User: The target is a threonine/serine exporter family protein from Corynebacterium: MADNHVEFAQEANTALRFGMLLLSAGASSYRVIRAVKRCARSLGFDKADALVGFNTISCTFHHGEEFRTVSPRW

The starting nanobody, numbered sequentially rather than by an antibody scheme, is: QVQLQESGGGLVQPGGSLRLSCTASESSLIFVTMGWYRQISGKERELVARIAFETGRTDYSDSVKGRFTITRDNTKNTVYLQMNSLKRGDTAVYYCNALAFEGRDLEDIWGQGTQVTVSS

Predicted complex (target, then binder):
Amino acid sequence: MADNHVEFAQEANTALRFGMLLLSAGASSYRVIRAVKRCARSLGFDKADALVGFNTISCTFHHGEEFRTVSPRW
Amino acid sequence: QVQLQESGGGLVQPGGSLRLSCTASESSLIFVTMGWYRQISGKERELVARIAFETGRTDYSDSVKGRFTITRDNTKNTVYLQMNSLKRGDTAVYYCNALAFEGRDLEDIWGQGTQVTVSS
């Protein structure tokens, strides 16, 4: 069984970085979430969920039965 | 306005090869992915091949896997689709697509399409 976490780790970080770029640029939470979902789909994920907080974002990316939750800082 | 410039389509015999190219008109875009979709007459537009611009990860539809290869030239914001072992079923209009940031907006950008016809 191949470990798909390694193959998509860079893509998850890329989508998160784009979400943070939009958030720092003043985009609404709705636009940030929509953009992260569009980026994730294009990068090969089945779906993505994002939670936008005051100064942070948390994203969960799904591929098959696997998922990964990433955020820029704790 | 951003435009995608496609080239390389045409008429080819079964078993032949073609190479499509697509260049984005703006160098200031931040690309997420670029790729190729096709529309076979009477069917919905479908993914053919896609490449992630930062990582180089590629995706192919099952129908073209092993026959088509997508590559990129980051210095020119250009992607290429090498299409080998072409079949009559590959006849379609091929559209370049880019998902990119233009300023702060995420845009889904499409080319005008180029016809590929596989016929003997």

All structures and outcomes here are computed predictions, not measurements.

Determine whether the nanobody's R50L variant retains, exceeds, or falls short of the starting design's binding.

Model: It is predicted to fall far short. R50, in the binder's CDR2, rests against target S42 and hydrogen-bonds to its backbone. Leucine's side chain cannot make that bond, which may explain the loss, although the variant has no reliable modelled placement to inspect. The starting design remains the parent sequence.

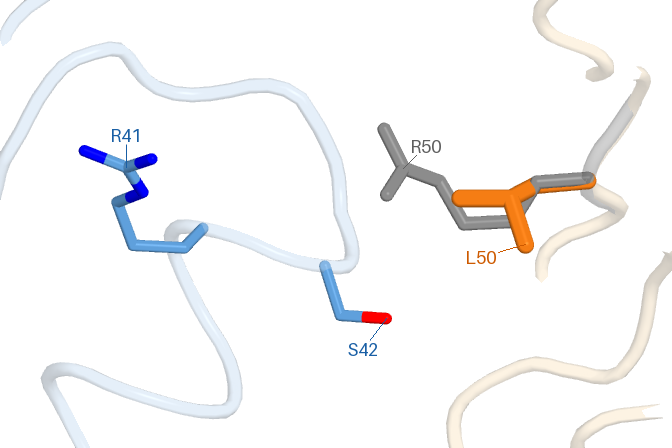
R50L is overlaid on the earlier design's pose near target R41 and S42, with the old side chain gray, the new one orange and target residues blue. Dashes in these pictures mark polar contacts in a single prediction; some don't hold up in repeat predictions, and the text doesn't count them.

User: How's binding affected by F101M?

Model: Positively, in the prediction. In CDR3, F101 contacts target F18, L22 and C39, while methionine keeps the first two and trades C39 for L21. Its flexible chain may fit this hydrophobic patch better than a rigid ring. Elsewhere, binder E54 gains contact with target T14, and binder R57 loses its salt bridge to target E7. F101M joins the parent sequence.

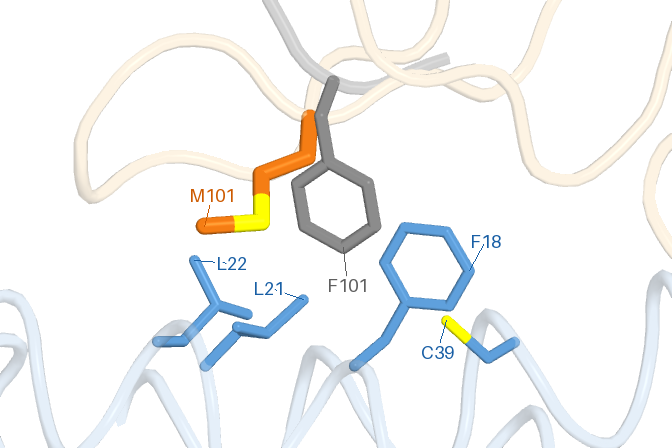
F101M is shown with target F18, L21, L22 and C39.

User: What happens to binding if we go with I30L+D108T?

Model: Predicted binding improves. Position 30 in CDR1 lies against target F18 with either side chain. In CDR3, D108's salt bridge to target R38 becomes a hydrogen bond from threonine, and binder T33 also picks up target L43. These contacts offer no clear explanation, and neither mutation can be credited alone. Both carry forward.

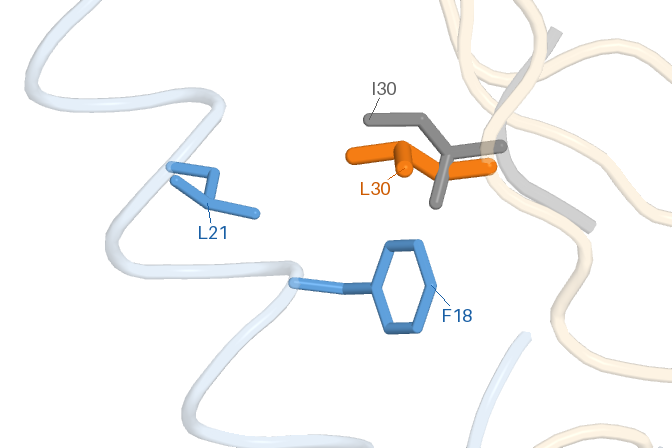
I30L is shown with target F18 and L21.

User: Does L106Y weaken or strengthen binding to the target?

Model: It greatly weakens predicted binding. L106, in CDR3, nestles against target A35, R38 and C39, with a backbone hydrogen bond to R38. The tyrosine variant cannot be placed with confidence, so its contacts are unknown, but the ring is plausibly too large to sit so close to the helix. The parent sequence keeps leucine.

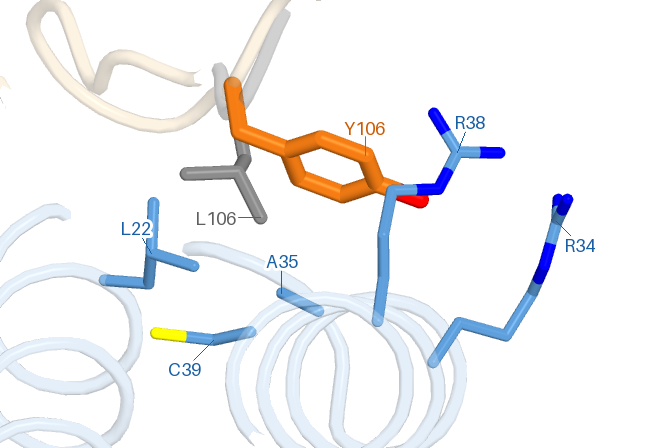
L106Y is shown with target L22, R34, A35, R38 and C39.

User: Claim: the E107D variant and the parent sequence bind the target about equally. True or false?

Model: True, as modelled. This CDR3 residue only grazes target R38 as either glutamate or aspartate, so shortening it while keeping its charge seems to disturb little. The mutation is not kept.

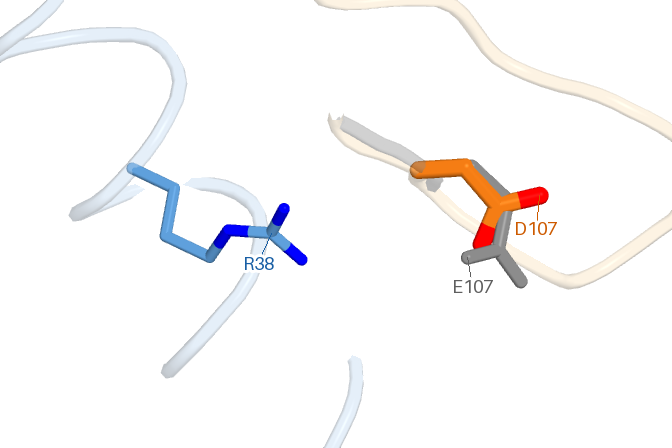
E107D is shown with target R38.

User: What does M101P+L106I do to binding?

Model: Nothing notable; predicted binding holds steady. Proline at binder position 101 keeps target F18 and L21 but lets go of L22. Isoleucine at 106 reaches target F18 and L22, retaining A35, C39 and the backbone hydrogen bond to R38, though it no longer packs against R38. Binder R104 also gains target A27. One CDR3 mutation may cover what the other gives up. The parent sequence is unchanged.

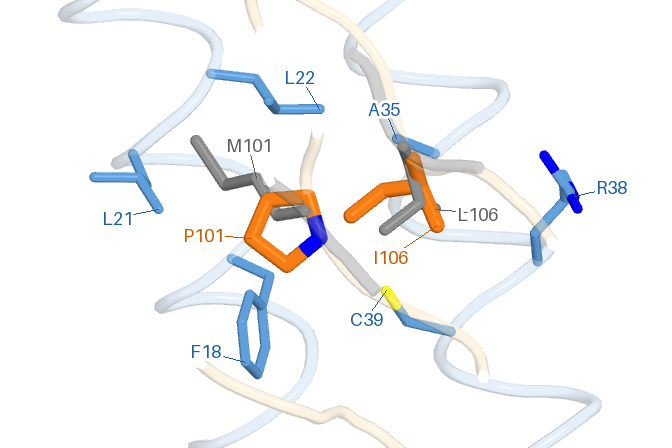
M101P+L106I is shown with target F18, L21, L22, A35, R38 and C39.

User: Determine whether L99E retains, exceeds, or falls short of the parent sequence's binding.

Model: It falls far short in the prediction. L99, in CDR3, leans on target R38. Glutamate forms a salt bridge with that arginine and touches target S42, while binder E54 gains packing against target T14. These contacts look favorable and do not explain the result. One possibility is that stripping water from a charged group here costs more than the salt bridge repays. L99 stays.

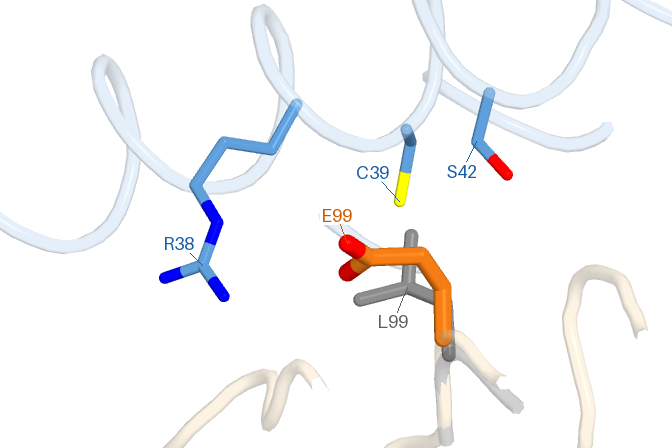
L99E is shown with target R38, C39 and S42.

User: How's binding affected by E54R?

Model: Negatively, as computed. E54, in CDR2, hydrogen-bonds to target T14 and forms a salt bridge with target R17. Arginine gives up both and brings a positive charge close to R17. It does reach target F18, but that apparently cannot offset the lost bonds and likely repulsion. The parent sequence keeps E54.

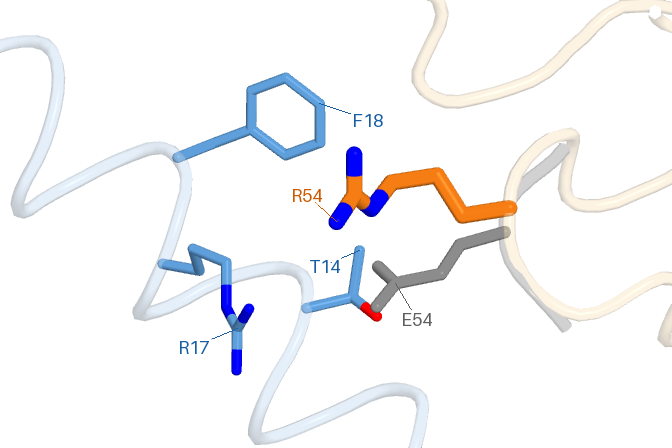
E54R is shown with target T14, R17 and F18.

User: What happens to binding if we go with F31V+L106V?

Model: It is predicted to improve. Position 31 in CDR1 only brushes target F18, before and after. The smaller valine at 106 stops packing against target R38 but keeps the backbone hydrogen bond to it, along with the A35 and C39 contacts. Binder E54, T55 and R104 gain packing against target T14, Q10 and A27, respectively. Smaller side chains may let the loops settle better, though the two mutations' effects cannot be separated. This design becomes the parent sequence.

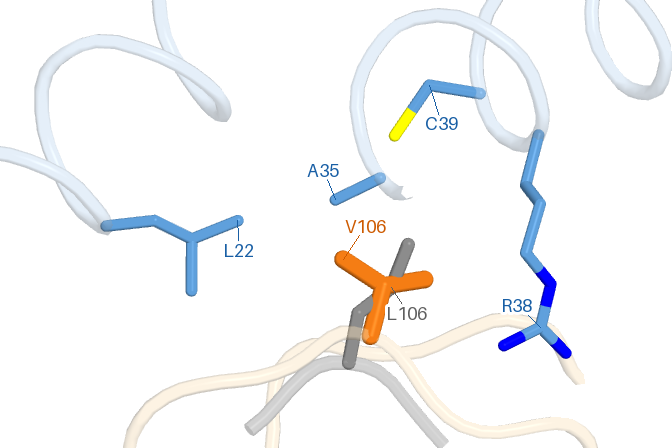
L106V is shown with target L22, A35, R38 and C39.

User: Does R50K weaken or strengthen binding to the target?

Model: Neither; modelled binding is steady. Lysine loses arginine's packing against target S42 but preserves the hydrogen bond to its backbone. Set beside R50L, this suggests that the position needs a long, positively charged hydrogen-bond donor, and either residue serves. The parent sequence retains R50.

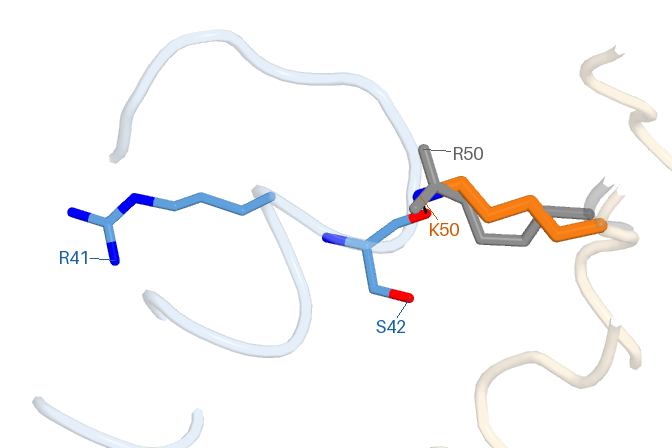
R50K is shown with target R41 and S42.

User: Claim: the E54D+E107D design and the parent sequence bind about equally. True or false?

Model: True; their predicted binding is about equal. Aspartate at binder position 54 preserves the hydrogen bond and packing with target T14 and the salt bridge to target R17. Binder position 107 goes from a glancing contact with target R38 to a salt bridge, yet the pair brings no evident gain. Neither mutation is adopted.

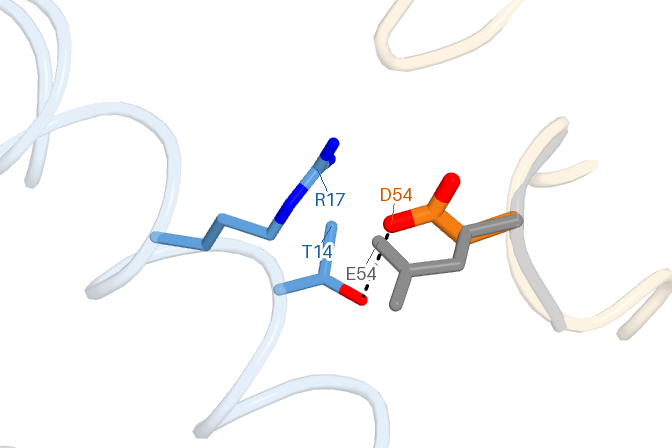
E54D is shown with target T14 and R17.

User: What does R57L do to binding?

Model: It weakens predicted binding. R57, in CDR2, lies along target E7, F8 and E11 and forms a salt bridge with E7. Leucine still touches both glutamates but loses F8 and the salt bridge. A long, positive side chain probably suits this acidic stretch of helix better, and R57 stays.

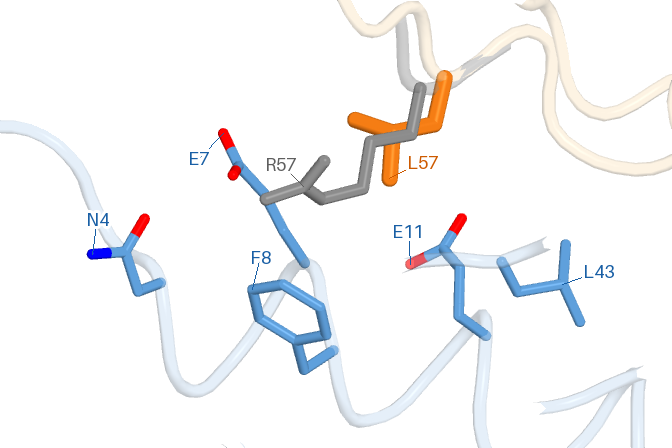
R57L is shown with target N4, E7, F8, E11 and L43.

User: Determine whether V32Y retains, exceeds, or falls short of the parent sequence's binding.

Model: It is expected to fall short by a wide margin. V32, in CDR1, fits against target F18, C39 and L43. Tyrosine keeps these and adds target T14 and A15, but the neighboring binder residue T33 loses both its hydrogen bond and its packing with target S42. The bulky ring may wedge the loop away from the helix, so touching more residues need not mean a better fit. V32 stays.

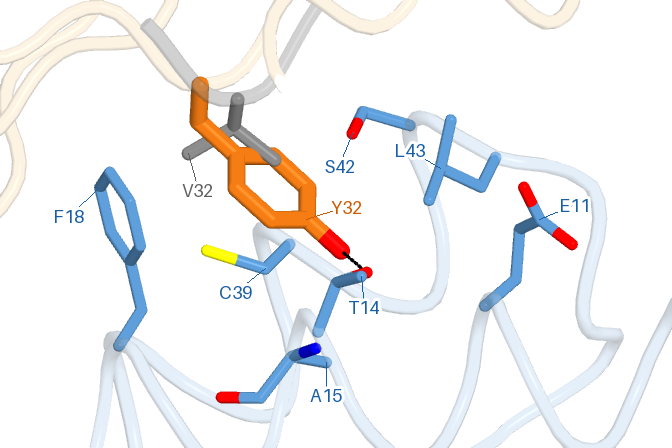
V32Y is shown with target E11, T14, A15, F18, C39, S42 and L43.

User: How's binding affected by L99V?

Model: It isn't, really, according to the prediction. Binder L99 contacts target R38 and C39 in the parent sequence, whereas valine touches target S42 instead. Binder T108 also loses its hydrogen bond to target R38. Compared with L99E, this suggests that staying nonpolar matters more here than the exact contacts. The mutation is not carried forward.

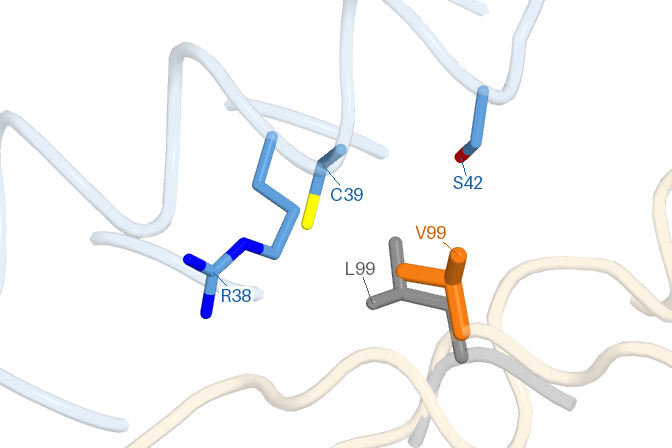
L99V is shown with target R38, C39 and S42.

User: What happens to binding if we go with R57S+L99F?

Model: Computed binding gets weaker. Serine at 57 hydrogen-bonds to target E7 but gives up the salt bridge and the packing along E7, F8 and E11. Phenylalanine at 99 keeps target R38 and C39 and adds S42.

Elsewhere, binder R104, D105 and V106 gain packing against target G26, R31 and R38, respectively. Binder V32 loses target C39, binder T55 loses target Q10, and R104 loses its hydrogen bond to the backbone of target A25. Given R57L, removing the arginine is a plausible cause, but L99F may contribute. Neither is kept.

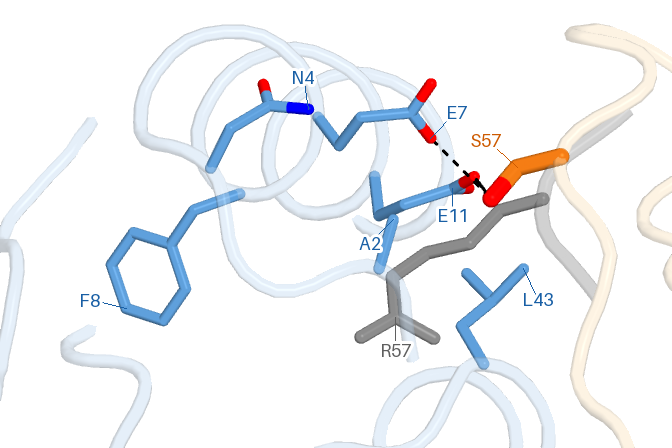
R57S is shown with target A2, N4, E7, F8, E11 and L43.

User: What does E54D alone do to binding?

Model: Nothing notable; it is predicted to hold steady. The shorter acid makes the same hydrogen bond and packing with target T14 and the same salt bridge with target R17. Together with E54R, this points to charge mattering more than length. The parent sequence stays as it is.

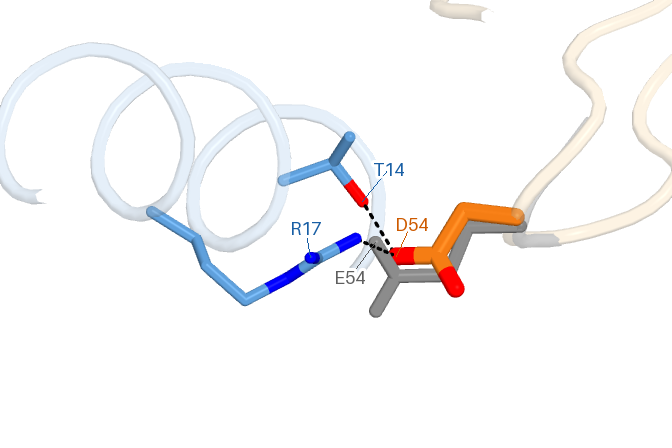
E54D is shown beside target T14 and R17.

User: Which design is best overall, and what does this target want from a binder?

Model: The best is I30L+F31V+F101M+L106V+D108T, which has a confidently modelled interface and is predicted to bind far better than the start: QVQLQESGGGLVQPGGSLRLSCTASESSLLVVTMGWYRQISGKERELVARIAFETGRTDYSDSVKGRFTITRDNTKNTVYLQMNSLKRGDTAVYYCNALAMEGRDVETIWGQGTQVTVSS

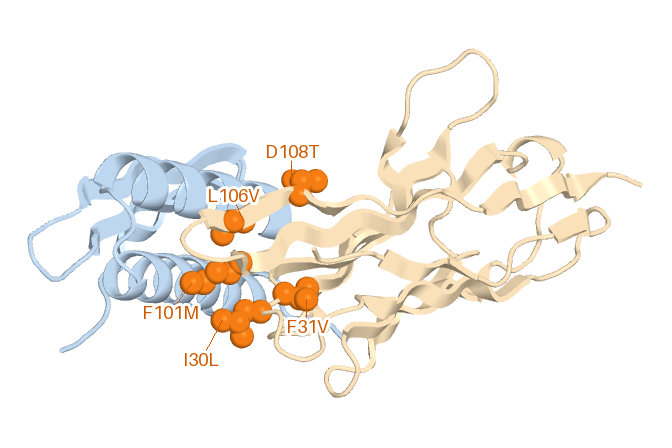
The whole final complex shows the target in pale blue, the binder in pale orange, and side chains that differ from the start as orange spheres.

The predictions favor nonpolar side chains of modest size over the target patch formed by F18, L21, L22, A35, C39 and L43. Binder L30, V32, L99, M101 and V106 cover it. Methionine is preferred to phenylalanine at 101, leucine or valine serves at 99, and valine, leucine or isoleucine appears to fit at 106.

Around that patch, they favor matched polar partners: arginine or lysine at binder position 50 for the backbone of target S42, either acid at 54 for target T14 and R17, and arginine at 57 beside target E7 and E11. Binder T33 also hydrogen-bonds to target S42, while binder R104, D105 and T108 engage target A25, the R31 and R34 pair, and R38, respectively, though no design isolates their contributions.

The predictions disfavor tyrosine at binder positions 32 and 106, glutamate at 99 and leucine at 50 most strongly. They also argue against reversing the charge at 54 or giving up the arginine at 57.